# Refining a helical minibinder against a galectin

The starting design is a 69-residue minibinder that lays two helices across a β-sheet face of a mammalian galectin. Every structure and binding effect described here is computed, not measured.

Target: MSGRYNVPYRTLVPEGFGVGTVMIVRGVVHTRADRFYINLLCSDDPGSETVLHFNPRLDESTVVFNTLKCGEWGPEERGLGIPFQRGQKFHLLLVASKRGFKVVVADSEYHHFVYRLPPERARLLEIGGDVQLELVEIF

Starting binder: ESERARSLRRLRRLRARVRRQVRRLIVTRDPADDARLIRELSAILRQIDRESDLLARTGDRGRFFRRFA

Predicted starting complex, target first:
Amino acid sequence: MSGRYNVPYRTLVPEGFGVGTVMIVRGVVHTRADRFYINLLCSDDPGSETVLHFNPRLDESTVVFNTLKCGEWGPEERGLGIPFQRGQKFHLLLVASKRGFKVVVADSEYHHFVYRLPPERARLLEIGGDVQLELVEIF
Amino acid sequence: ESERARSLRRLRRLRARVRRQVRRLIVTRDPADDARLIRELSAILRQIDRESDLLARTGDRGRFFRRFA
Repeated sequence: MSGRYNVPYRTLVPEGFGVGTVMIVRGVVHTRADRFYINLLCSDDPGSETVLHFNPRLDESTVVFNTLKCGEWGPEERGLGIPFQRGQKFHLLLVASKRGFKVVVADSEYHHFVYRLPPERARLLEIGGDVQLELVEIF
Repeated sequence: ESERARSLRRLRRLRARVRRQVRRLIVTRDPADDARLIRELSAILRQIDRESDLLARTGDRGRFFRRFA
């Protein structure tokens, strides 16, 4: 496996993660993982709003979704079950659809997170936690 | 035309297909179409992965990717 991605991985999304954008993430969940996350951030400022916080929690057997708006986290939204396993490879698609982010894992839709902030404001991608990355691409 | 140039052209075509497929996916509201479009998109993305792996094996001097700034 290539070690081309340092975790936490950060990259700019210069045109924003607006409707019509898709991201692929391929990676491996650590064998002793507790959690990993994908953040779509408005900026790299410490107080930046987070358009999407996507947080698989192996220690809770669920995935938590949230938005950081005006300095406050909104209500947690939890997907049904968890489509990730410790030590396993995964293939994730994140699609910015008309009403929300469509999350696809292993070719099956896992969850749809309705926008709480405009997705085009997401201009920085961050992926971190107990994960090794193999490929990250935004189309 | 070199092998590298052919591979890059194929990648550009595949990326264009991804954008078109995503546009189809975001306008549909039929769950049956949704599942089919996701499978088709995933297949295109797997093709991109294979082509990118082949390109990486022929050398790193051909690293062309969108600049992010």

On binder helix 1, V18, V22, L25 and I26 cover the target's F139, G20, V22, V95 and S97. On helix 2, I38, L41, L45 and I48 rest on a nonpolar stretch formed by target I24, L93, V104 and F139. Around these, binder R15, D34, R46 and D49 form salt bridges with target E137, K102, D107 and R26, respectively.

Each mutant carries substitutions in the binder and is compared with the baseline, the best design so far.

## V27E and D34Y

Swapping in V27E and D34Y is predicted to weaken binding. Y34 packs against target K102 and E109 and hydrogen-bonds to the latter, but gives up the K102 salt bridge. E27 loses a marginal contact with target K98, and the pose shifts. The lost charge pair may matter, though neither substitution is tested alone.

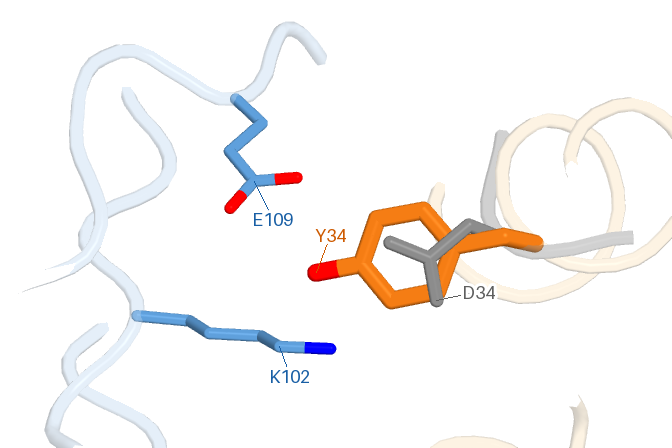
D34Y beside target K102 and E109, with the old side chain gray, the new one orange and target residues blue. Only one of the repeated predictions is pictured each time, with dashes for its possible hydrogen bonds; a bond that most other predictions lack is treated as absent in the text.

## L45S

With L45S, predicted binding improves over the baseline. Leucine packs against target I24, L93 and F139; serine keeps only I24 but hydrogen-bonds to target H91. A small polar group seems to suit this spot, where the nonpolar patch meets a histidine. L45S is carried forward.

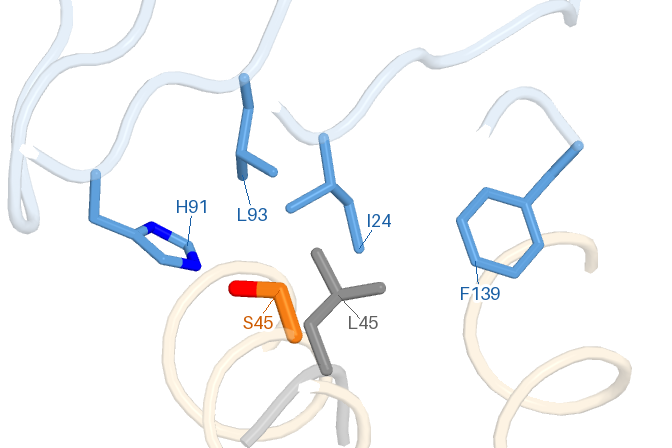
L45S with target I24, H91, L93 and F139.

## I26R and A56L

When I26R and A56L are introduced, modelled binding is greatly weakened. Binder residue 26 moves from target S97 to G20, the pose shifts, and binder V22 and I38 lose some packing. L56 finds no lasting partner. A long, charged arginine may fit poorly where isoleucine sits.

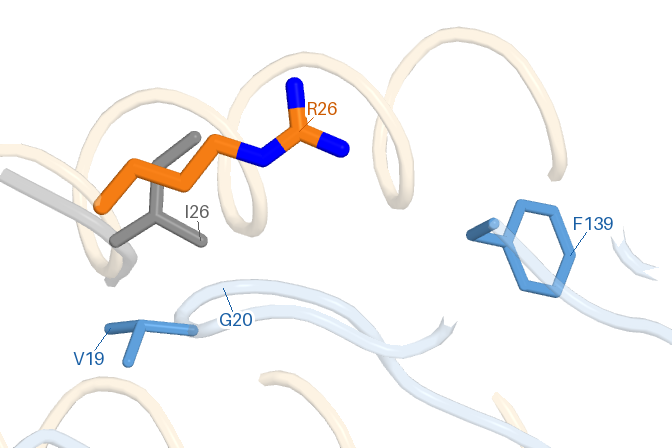
I26R near target V19, G20 and F139, with the old binder laid onto the new pose.

## R63E

Once R63E is made, the binder is expected to grip about as tightly as before. This loop arginine lies near target R4, and glutamate removes the like-charge pairing without forming a lasting contact. The repulsion apparently costs little, and the baseline stays.

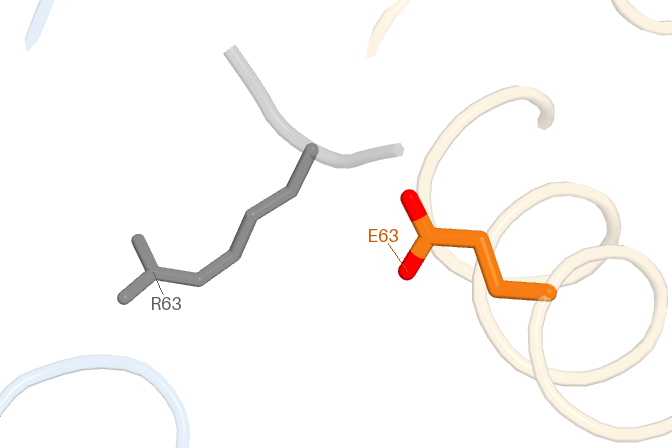
R63E, with the old binder laid onto the new pose and no target residue close enough to draw.

## I26M, D34N and F68H

The I26M, D34N, F68H mutant shows much poorer predicted binding. M26 reaches target V19 and G20 as well as S97, while neutral N34 trades the salt bridge to target K102 for a hydrogen bond to E109. Residue 68 stays unengaged, and binder L41 leaves target L93. The extra methionine contacts do not appear to offset these losses.

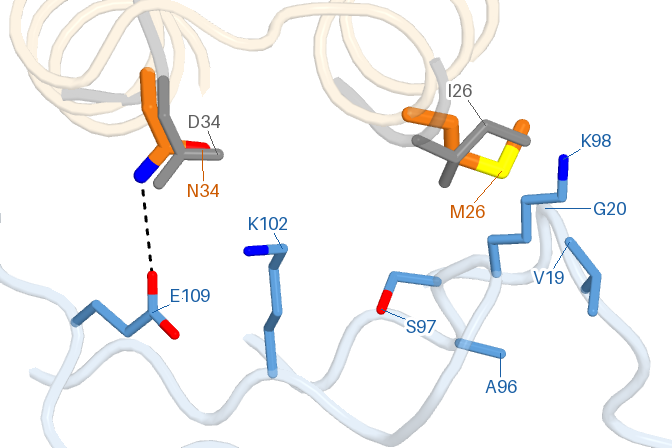
I26M and D34N with target V19, G20, S97, K102 and E109.

## L41V, D53A and F68W

For L41V, D53A and F68W, the computed outlook is negative. V41 still packs on target L93, and W68 makes no lasting contact. Alanine removes binder D53's salt bridge to target R26, and binder D49 loses a hydrogen bond to target H91. These polar losses are a plausible cause.

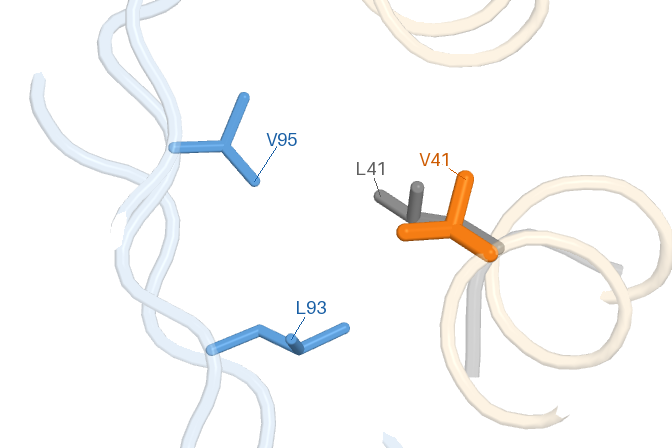
L41V with target L93 and V95.

## D34P and A56Q

Swapping in D34P and A56Q leaves a far weaker predicted binder, with no reliable pose. Proline cannot pair with target K102 and may distort helix 2, whereas the original A56 only grazes target R4. That casts suspicion on the proline without proving it responsible.

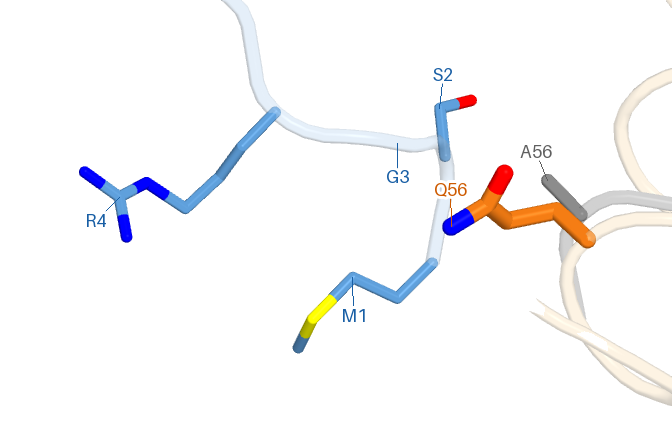
A56Q near target M1, S2, G3 and R4.

## L25E and S42V

With L25E and S42V, computed binding improves. E25 exchanges packing on target V95 and K102 for a salt bridge to K102 and a hydrogen bond to S97. V42 loses serine's hydrogen bond to the target A106 backbone and only brushes its neighbors. A second acid beside the lysine is the likelier benefit, but the two are not separated. Both enter the baseline.

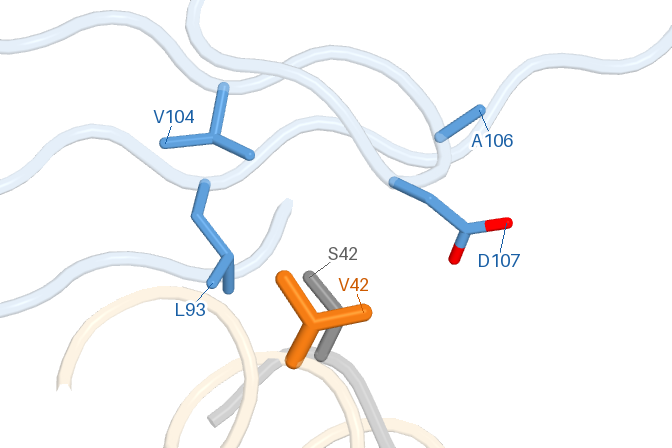
S42V with target L93, V104, A106 and D107.

## E25S and D53E

When E25S and D53E are introduced, predicted binding falls sharply. E53 preserves the salt bridge to target R26, but short, neutral S25 scarcely reaches target K102 and no longer bonds to S97. Binder I26 also leaves S97. This suggests that glutamate's reach and charge matter at position 25.

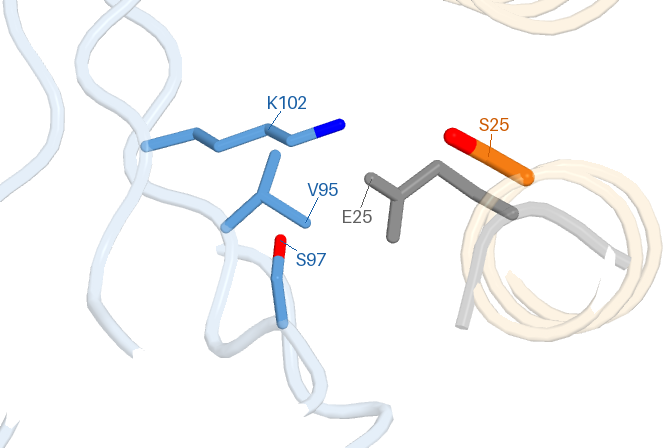
E25S with target V95, S97 and K102.

## V22I, D34E and F68W

Once V22I, D34E and F68W are made, the modelled grip is much looser. The pose shifts, and binder I22 loses valine's packing on target G20 and V22. E34 keeps the bridge to target K102 and bonds to S97, which binder E25 releases. W68 has no lasting partner. Either lengthened interface side chain could be upsetting a close fit.

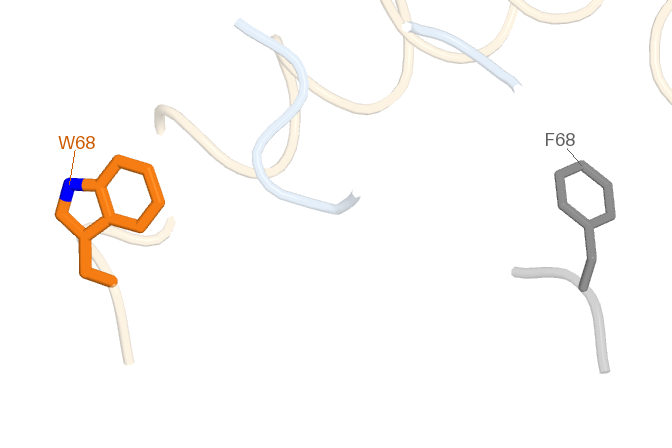
F68W, with the old binder laid onto the new pose and no target residue close enough to draw.

## I26V

The I26V mutant shows far poorer predicted binding. Valine keeps target V19 but loses S97, the pose shifts, and binder S45 loses its hydrogen bond to target H91. Isoleucine's one extra carbon seems to help seat the whole binder.

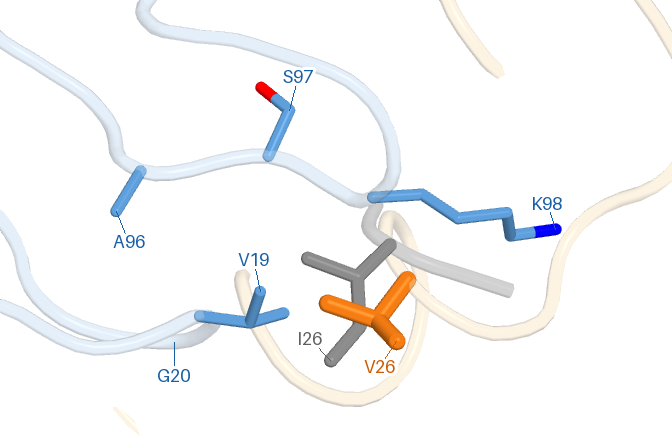
I26V with target V19, G20, A96, S97 and K98.

## R19K

The predicted outlook for R19K is neutral. Arginine only grazes target F139, whereas lysine packs on it and hydrogen-bonds to the target G20 backbone. The contacts do not explain the lack of gain, and R19 stays.

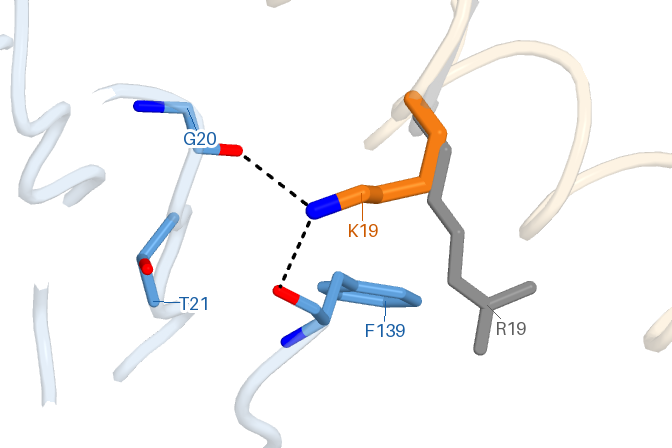
R19K with target G20, T21 and F139.

## S45Q and R66L

Swapping in S45Q and R66L is expected to weaken binding severely, and no trustworthy pose emerges. Binder R66 has no lasting target contact to lose. Glutamine may be too long to reproduce serine's fit between target I24 and H91, so polarity alone may not suffice.

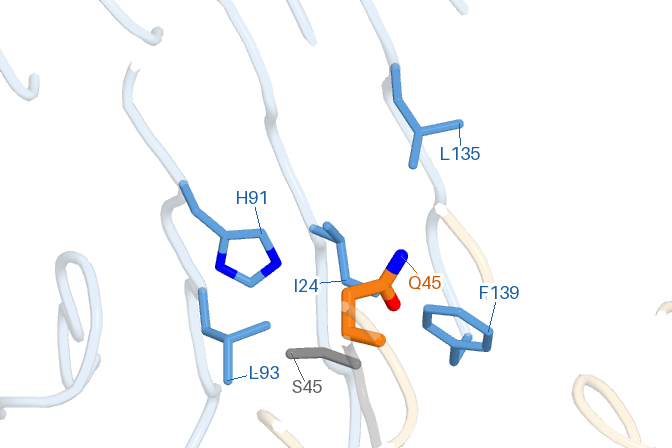
S45Q laid onto the baseline pose, with target I24, H91, L93 and F139.

## I26M, L41F and R46S

With I26M, L41F and R46S, predicted binding deteriorates steeply, leaving the pose uncertain. Together they replace the isoleucine at target V19 and S97, enlarge the side chain facing L93, and remove the charge paired with D107. Any of these could contribute.

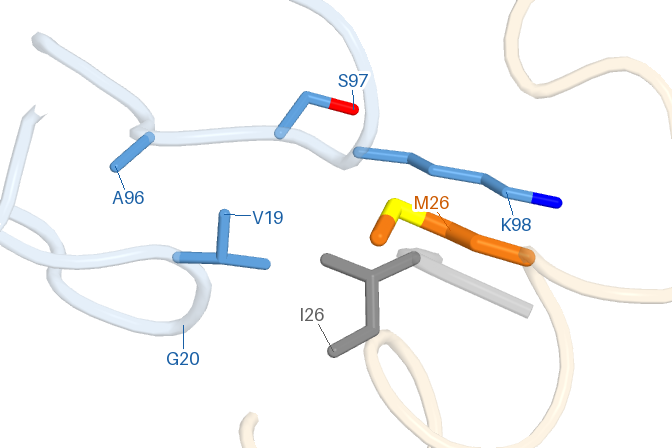
I26M laid onto the baseline pose, with target V19, G20, S97 and K98.

## L41A, V42D and D49E

When L41A, V42D and D49E are introduced, computed binding is much weaker and the binder cannot be placed reliably. Alanine offers target L93 less surface, D42 would bring a like charge near target D107, and E49 lengthens the acid serving target R26 and H91. Their individual costs are unknown.

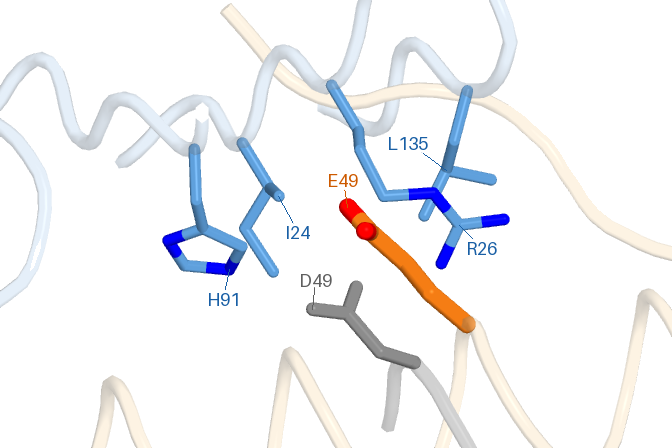
D49E laid onto the baseline pose, with target I24, R26, H91 and L135.

## I38Y and L41K

Once I38Y and L41K are made, the predicted grip is far looser, with no dependable pose. The original residues pack on target V104 and L93. A bulky tyrosine and a charged lysine are probably poor partners for this nonpolar surface.

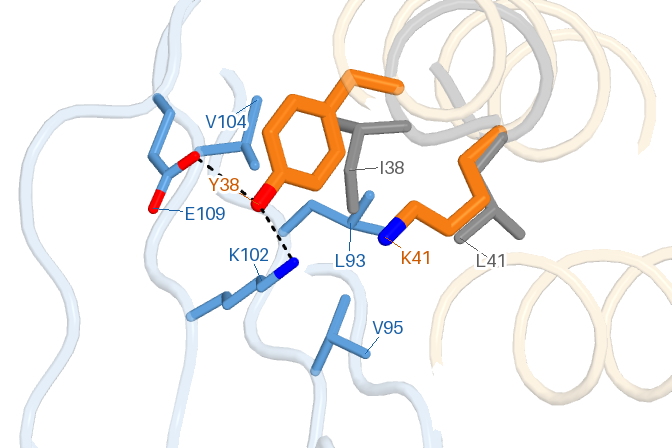
I38Y and L41K with target L93, V95, K102, V104 and E109.

## V18G, V42L and D49S

The V18G, V42L, D49S mutant shows better predicted binding. L42 packs on target V104 and D107, which valine only brushes. G18 gives up most of its packing, but binder R19 settles on target F139, and binder V22 and I26 add target V95 and K98. S49 replaces aspartate's links to target R26 and H91 with a hydrogen bond to R26. Closer packing may explain the shared gain, and all three are carried forward.

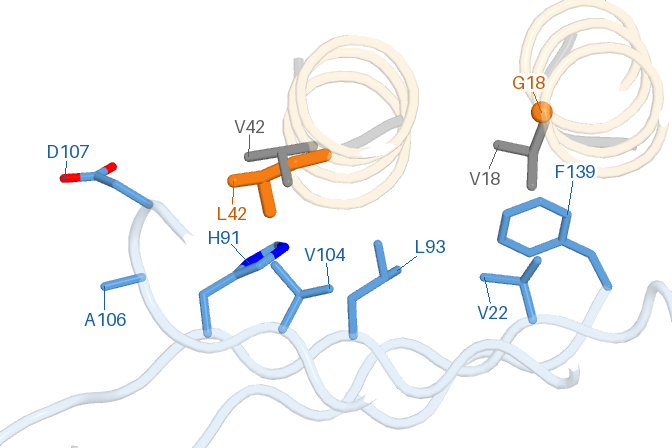
V42L and V18G with target V22, L93, V104, D107 and F139.

## I38V

For I38V, the computed outlook is strongly negative. The shorter side chain contacts target K102 instead of V104, and binder I26 loses target S97. Isoleucine's reach to V104 probably helps keep both helices in position.

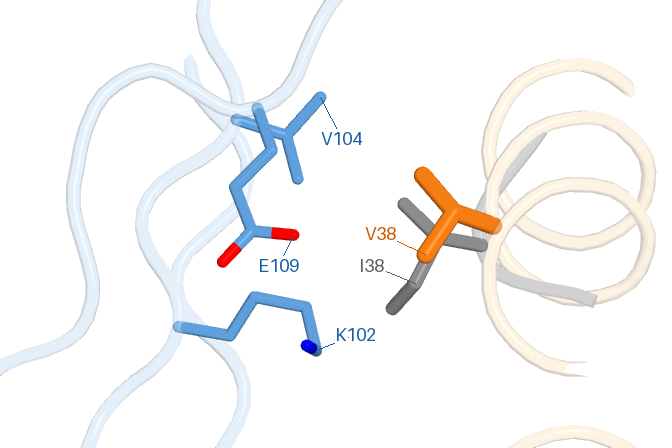
I38V with target K102, V104 and E109.

## I26V revisited

Swapping I26V into the current baseline leaves a much weaker predicted binder. Valine retains target V19 but loses S97 and K98. Binder V22 leaves target V95, and the bond from binder S45 to target H91 disappears again, suggesting that position 26 steadies distant contacts.

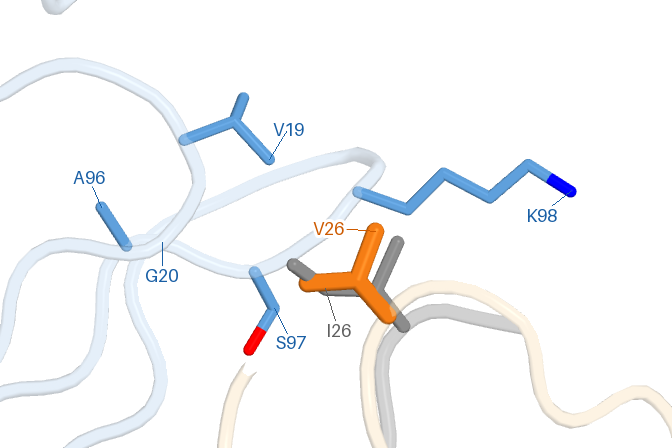
I26V with target V19, G20, A96, S97 and K98.

## The resulting design

The best design carries V18G, L25E, S42L, L45S and D49S. It is predicted to bind far better than the start, with a confidently modelled interface.

Final binder: ESERARSLRRLRRLRARGRRQVRREIVTRDPADDARLIRELLAISRQISRESDLLARTGDRGRFFRRFA

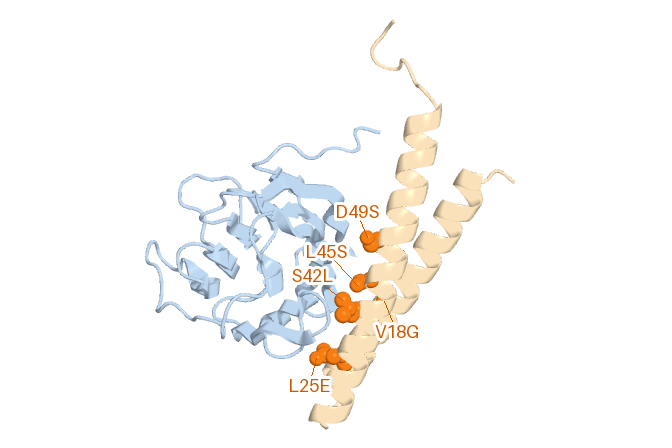
The final complex, with the target pale blue, the binder pale orange and side chains that differ from the start as orange spheres.

## What this target wants

The predictions favor closely sized aliphatic side chains. The clearest cases are binder I26, against the target's V19, S97 and K98, and binder I38, against V104; valine is costly at either. Binder V22, L41, L42 and I48 complete the packing, though the evidence for the first three comes from combined substitutions and I48 is untested.

Among polar contacts, the models favor a small serine at binder position 45 for target H91, and acids at 25 and 34 for target K102. Binder R15, R46 and D53 pair with target E137, D107 and R26, while serine suffices at 49.

The predictions argue against shortening either isoleucine and, less directly, against bulk or charge over target L93 and V104, or removing the acids beside K102. The isolated changes at binder positions 19 and 63 bring no predicted benefit.